# Designing a minibinder against a BolA family protein

A tyrosine projects from a helix of the target, a BolA family protein from Gammaproteobacteria, offering both a ring to pack against and a hydroxyl for hydrogen bonding.

The target sequence: MNIEQMKDKLENALQLDECIVKGENGHFQVIAVSDIFTPLTRVKKQQLIYAVFVDEIATNAIHALTIKALTPAEWQKQKHFI

The starting binder, 63 residues long: QNENEEKEKKIYNILIFIIRELTRLIRDIIENADGEDEEEIAKEIRAAIKFAIQLFREIVKKQ

This is the structural model for those sequences.
């Protein structure tokens, strides 16, 4: 599975304003931006993203997944430093 | 090697993945804590452990 397929899968599963996927060789980083994260705890944000990729984790297509789940307000602050 | 050994290897690799991700999550909880709300920190850690167990079960179920 490549980063474009991961991005498409996330965007189909979740209501995202922005979705950035980086990485290779089973080590990926996801930056997901949406207001859906506002009421969620840190754990629940992780749970929501991991649930999308259960199959890829099970097949060992993903070895590591670093997740940044941001509100649009948080994204506006951070994107100027990225 | 037989089917049982391959399944055990896959389950072991899943467990390692889950432990690694859980460790990362617990570290994030602790590093972002103010230190005043030990009850809230404990609640988040319990939620992280529960999530890790649920995720493990889901992944193993697909094996």
């Amino acid at each position: 599975m490549n980063i474009e397929q991961m991005k498409d899968k996330l965007e189909n599963a979740l209501q995202l304003d922005e979705c950035i996927v980086k990485g290779e060789n089973g080590h990926f980083q996801v930056i997901a931006v949406s207001d859906i994260f506002t009421p969620l705890t840190r754990v629940k944000k992780q749970q929501l993203i991991y649930a999308v990729f259960v199959d890829e984790i099970a097949t060992n297509a993903i070895h590591a997944l670093t997740i940044k789940a941001l509100t649009p307000a948080e994204w506006q602050k951070q994107k100027h430093f990225i | 090697q037989n089917e049982n050994e391959e399944k055990e290897k896959k389950i072991y690799n899943i467990l390692i993945f889950i432990i690694r991700e859980l460790t990362r999550l617990i570290r994030d909880i602790i590093e972002n804590a103010d230190g005043e709300d030990e009850e809230e920190i404990a609640k988040e850690i319990r939620a992280a452990i529960k999530f890790a167990i649920q995720l493990f079960r889901e992944i193993v179920k697909k094996q």

All structures and binding effects here are predicted by computation, not measured in a laboratory.

The binder meets the target with two helices. Its F17, E21, F51 and L55 surround that tyrosine, target Y50. On one side, binder L25 and A47 touch target V43, and binder E44 pairs with target R42. On the other, binder I59 lies against target I57 and A58, and binder K62 pairs with target D55. Each variant carries mutations made in the best binder so far, the incumbent.

1. What do F17M, L25R, A47M and Q63M do together? They are predicted to be harmful. The variant gives up a ring lying against target Y50, I57 and H63, and brings a charge and extra bulk toward target V43. Either could disturb the fit, but it has no reliable pose from which to judge.

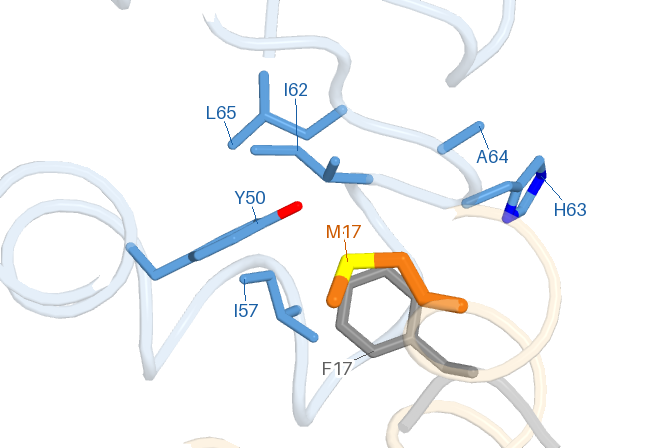
F17M beside target Y50, I57 and H63, with the old side chain gray, the new one orange and target residues blue. Dashes in these pictures mark polar contacts in a single prediction; the description keeps to bonds found in a majority of the models.

2. How does the binder fare with F51L and I59K, both in its second helix? The prediction is that the pair is harmful. Leucine shrinks the side chain covering target V43, Q47 and Y50, while lysine puts a charge by the nonpolar target I57 and A58. The new placement is uncertain, and the effects cannot be separated.

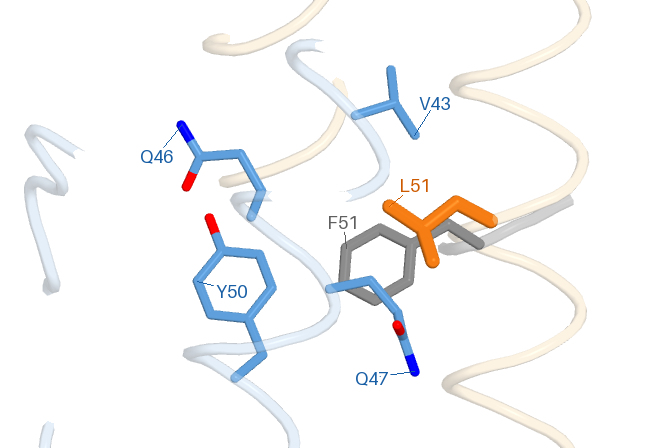
F51L with target V43, Q46, Q47 and Y50.

3. What follows from E44Y with A48N? This variant is predicted to be harmful, and its pose is unresolved. Tyrosine cannot reproduce the salt bridge to target R42, and asparagine adds a polar group where alanine just grazes target V43. Both are plausible costs.

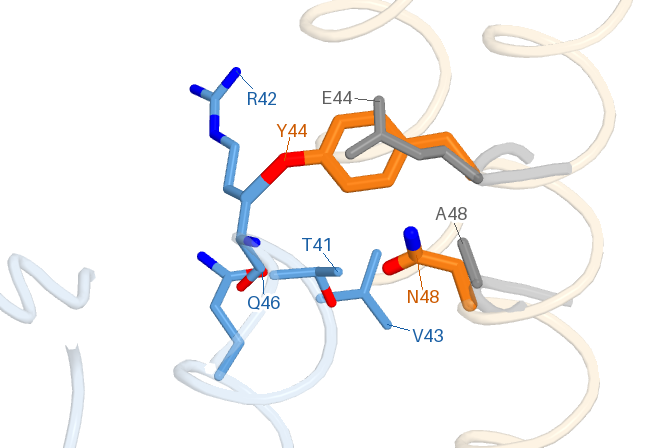
E44Y and A48N near target R42, V43 and Q46.

4. What about E21L, D28W, A47T and L55V? The set is expected to be harmful. Leucine cannot keep the hydrogen bond to target Y50, and valine shortens another side chain touching that ring. The other mutations add bulk by target R42 and V43. Without a dependable pose, weaker contact around the tyrosine is only one possible cause.

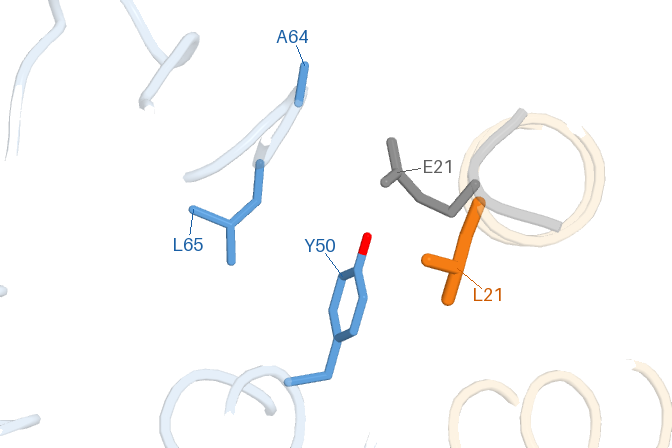
E21L, laid onto the incumbent's pose, with target Y50, A64 and L65.

5. What does A48M do alone? It is predicted to be harmless, with no real gain, so the incumbent stays. Alanine hardly reaches target V43, whereas methionine rests against target R42 and V43, and binder Q63 adds packing on target A58. There seems to be room here, but filling it brings no evident reward.

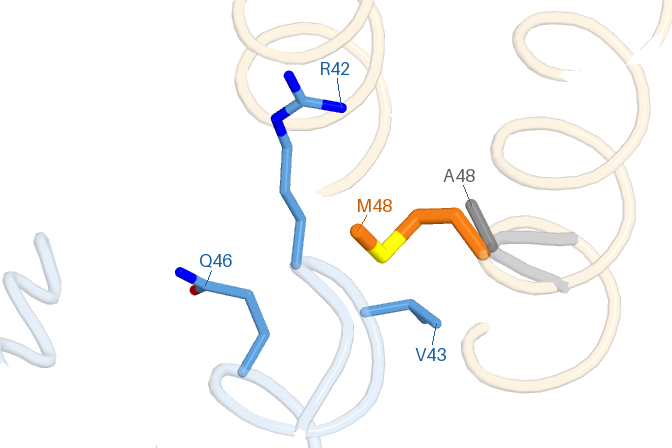
A48M beside target R42, V43 and Q46.

6. How do the neighbouring mutations Q54S and L55R turn out? They are predicted to be harmful. Binder Q54 only brushes target Q47, but binder L55 sits against target Y50. Trading that hydrophobic contact for a long, charged side chain is the likelier problem, although the variant cannot be placed with confidence.

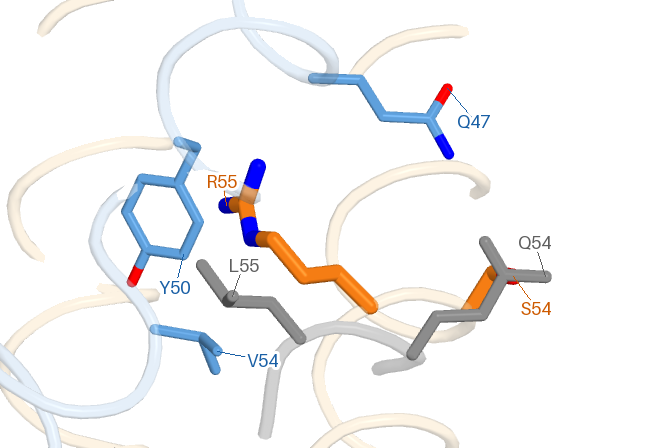
L55R and Q54S with target Q47, Y50 and V54.

7. What happens with L25Y, A47V, L55R and E58Q? The combination is predicted to be very harmful, and no clear binding arrangement emerges. Arginine again replaces the leucine on target Y50, and the side chain touching target V54 loses its charge. Tyrosine and valine both enlarge residues that meet target V43, so crowding may add to the damage.

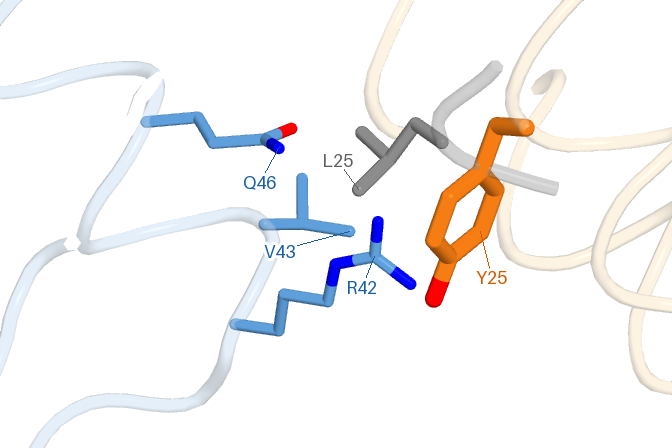
L25Y near target R42, V43 and Q46.

8. What is the effect of R24W and Q63M? They are predicted to be neutral and are not kept. Arginine skims target L65 and T66, and tryptophan merely skims the latter. The binder's last residue loses its hydrogen bond to the backbone of target A58, while binder F17 gains contact with target A64. These changes may be minor, or may cancel.

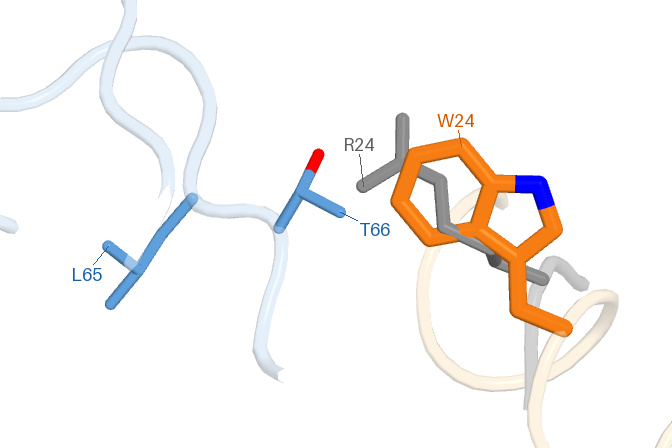
R24W with target L65 and T66.

9. What comes of E21Q, which turns an acid in the first helix into an amide? It is predicted to be helpful, and the variant becomes the incumbent. Glutamine keeps the hydrogen bond and packing with target Y50, and now also lies against target L65 and hydrogen bonds to its backbone. Unlike a charged glutamate, an amide can donate a hydrogen bond, which probably suits this strand. Nearby, binder R20 bonds to the backbone of target H63, and binder R24 to target T66.

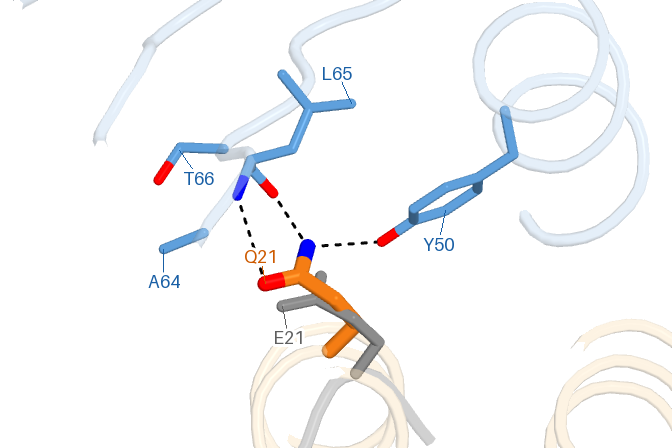
E21Q among target Y50, A64, L65 and T66.

10. How do K10L and N13G, earlier in that helix, affect the design? The pair is predicted to be helpful, and both are carried forward. Lysine has no lasting target contact, whereas leucine settles against target T59 and N60. Glycine, like asparagine, only grazes target N60. Binder I14 also gains target A58, and binder F17 gains target I62 and L65. The leucine's nonpolar packing is the more visible explanation, but glycine may contribute.

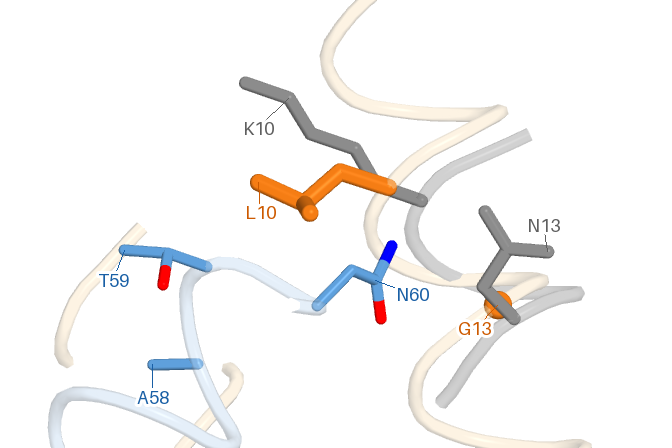
K10L and N13G beside target A58, T59 and N60.

11. Where does K9R leave the binder? The swap is predicted to be harmless, and the incumbent is retained. Both side chains are positive and scarcely reach target N60, so the interface has little reason to change.

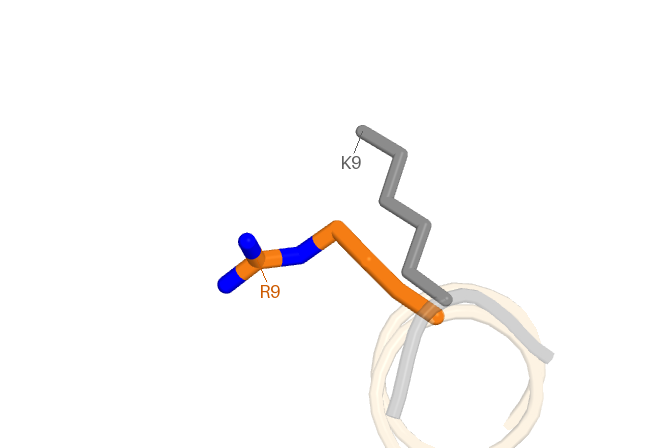
K9R, with no target residue close enough to be drawn.

12. What results from I14F, F17Q, Q21I and L55A? Together they are predicted to be severely harmful, leaving no trustworthy pose. In the incumbent, binder F17 nestles among target Y50, I57, I62, H63, A64 and L65. The variant makes that residue polar, removes the amide bonded to target Y50 and L65, trims a leucine touching the tyrosine and adds bulk by target A58. It probably dismantles the centre of the interface.

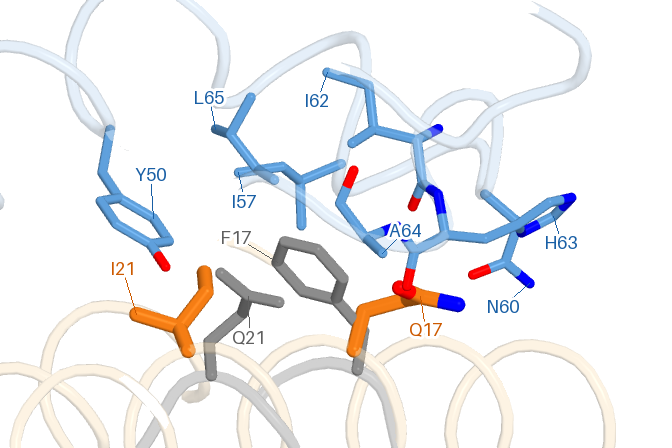
F17Q and Q21I, laid onto the incumbent's pose, with target Y50, I57, I62, H63 and L65.

13. How does a variant with L10A, I29T, N32L and E58S compare? It is predicted to be strongly harmful. Alanine lets go of target T59 and N60, serine hardly reaches target V54, and threonine remains marginal near target R42. Binder I14 loses target A58, and binder F17 loses target I62. New packing by binder L32 on target R42 and binder K62 on target D55 apparently cannot compensate.

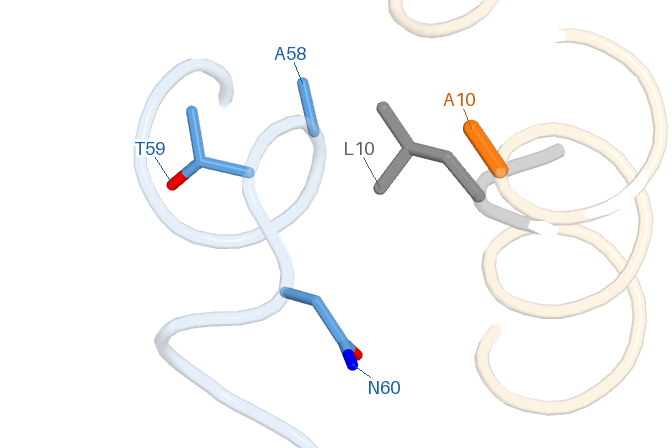
L10A with target A58, T59 and N60.

14. What does the charge reversal R57E do? Its predicted effect is neutral, and it is not adopted. Neither side chain holds a contact with the target from this spot on the second helix, which probably explains the tolerance. Binder Q21 picks up packing on target A64 without evident benefit.

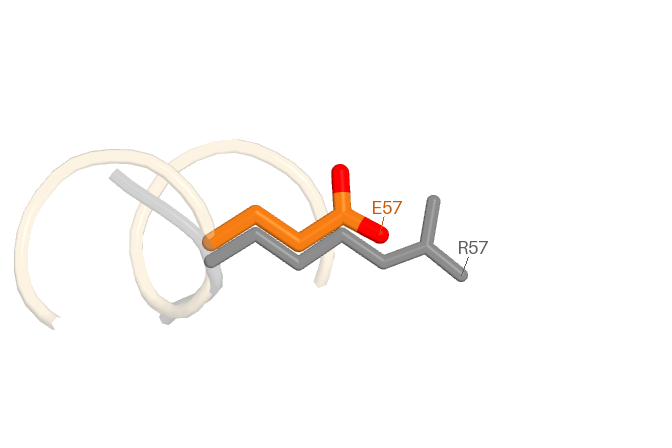
R57E, with no target residue near enough to be shown.

15. What about L10D combined with A47G? These mutations are predicted to be very harmful. Aspartate loses the leucine's hold on target T59 and N60, and glycine retains little contact with target V43. Binder I14 comes off target A58, and binder F17 off target I62 and L65. Gains elsewhere, including a salt bridge from binder D28 to target R42, do not rescue it. The resemblance to variant 13 suggests that binder L10 helps seat the first helix.

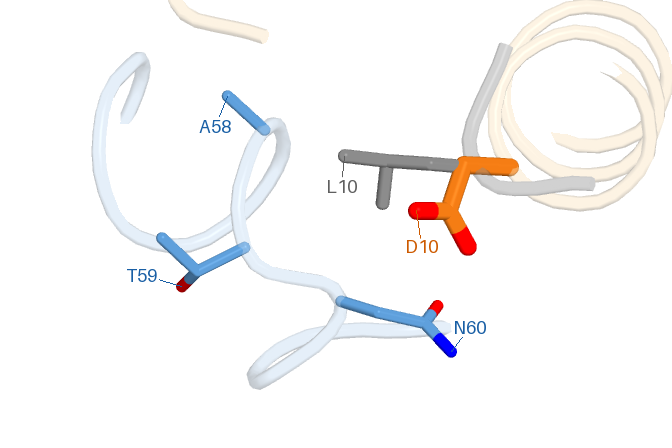
L10D near target A58, T59 and N60.

16. What is the outcome of N2S, A42Q, F51L and I59A? The set is predicted to be helpful and gives a new incumbent. Binder positions 2 and 42 make no lasting target contact before or after. Leucine keeps the phenylalanine's contacts with target Q47 and Y50 and adds target V43, while alanine keeps target A58 but releases target I57. Binder I14 and L55 now reach that isoleucine, and binder D28 forms a salt bridge with target R42. Smaller side chains may let the helices settle better, though no mutation is isolated. F51L also appears in variant 2, which casts suspicion on I59K there, albeit in a different background.

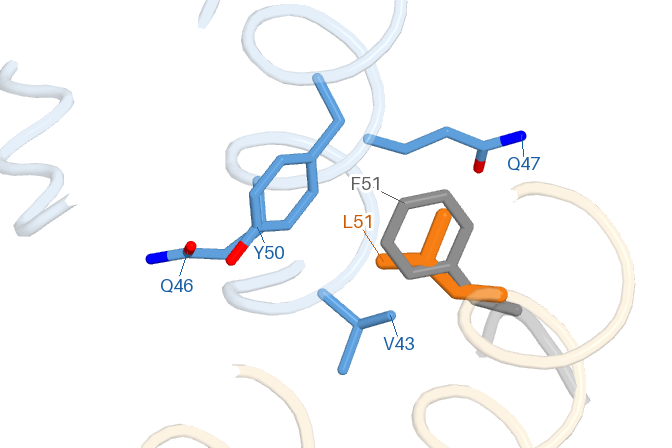
F51L among target V43, Q46, Q47 and Y50.

17. How does the binder respond to I14L, A47K, L55F and K62E? The combination is predicted to be highly harmful. Glutamate turns the salt bridge with target D55 into a likely repulsion, and lysine brings a long, charged side chain toward target V43. The other mutations reshape residues touching target Y50, I57 and A58. With the pose uncertain, the blame cannot be divided.

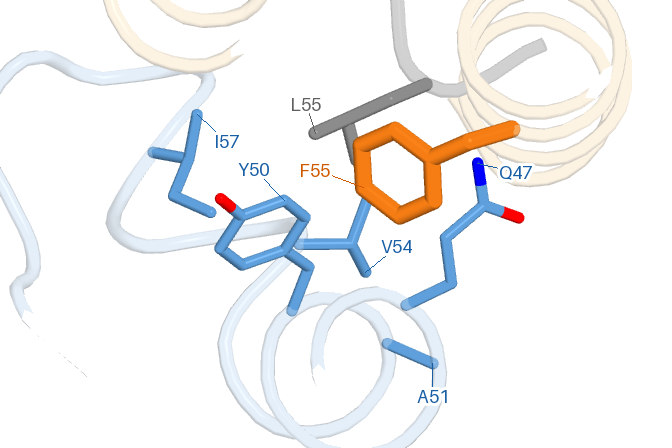
L55F with target Q47, Y50, V54 and I57.

The best design overall is variant 16, predicted to be far better than the start, with a confidently modelled interface. It carries N2S, K10L, N13G, E21Q, A42Q, F51L and I59A.

Its sequence: QSENEEKEKLIYGILIFIIRQLTRLIRDIIENADGEDEEEIQKEIRAAIKLAIQLFREAVKKQ

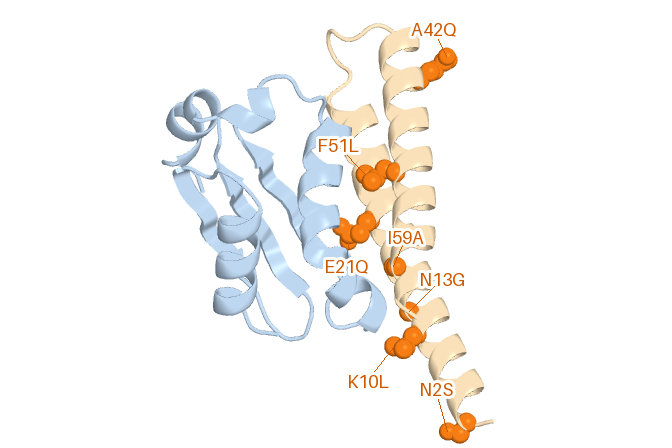
The final complex, with the target pale blue, the binder pale orange and side chains that differ from the start as orange spheres.

The predictions favor a mostly hydrophobic collar around target Y50, made by binder F17, L51 and L55 and completed by glutamine at binder position 21. That amide bonds to both the tyrosine and the backbone of target L65, and it is the only improvement traced to a single mutation. Binder R20 adds a neighbouring bond to the backbone of target H63.

Along target I57 to N60, the favored binder side chains are nonpolar: leucine at 10, isoleucine at 14 and a small alanine at 59. Binder L25 and A47 cover target V43. Complementary charges sit at the edges, with binder D28 and E44 facing target R42 and binder K62 facing target D55.

The predictions argue against charge at binder positions 10, 55 and 59, against losing the ring at 17 or hydrogen bonding at 21, and against breaking the salt bridges. Every variant that replaces binder A47 or L55 also fares worse. These warnings come from mutations made in groups, so they mark features worth preserving without establishing the cost of each change alone.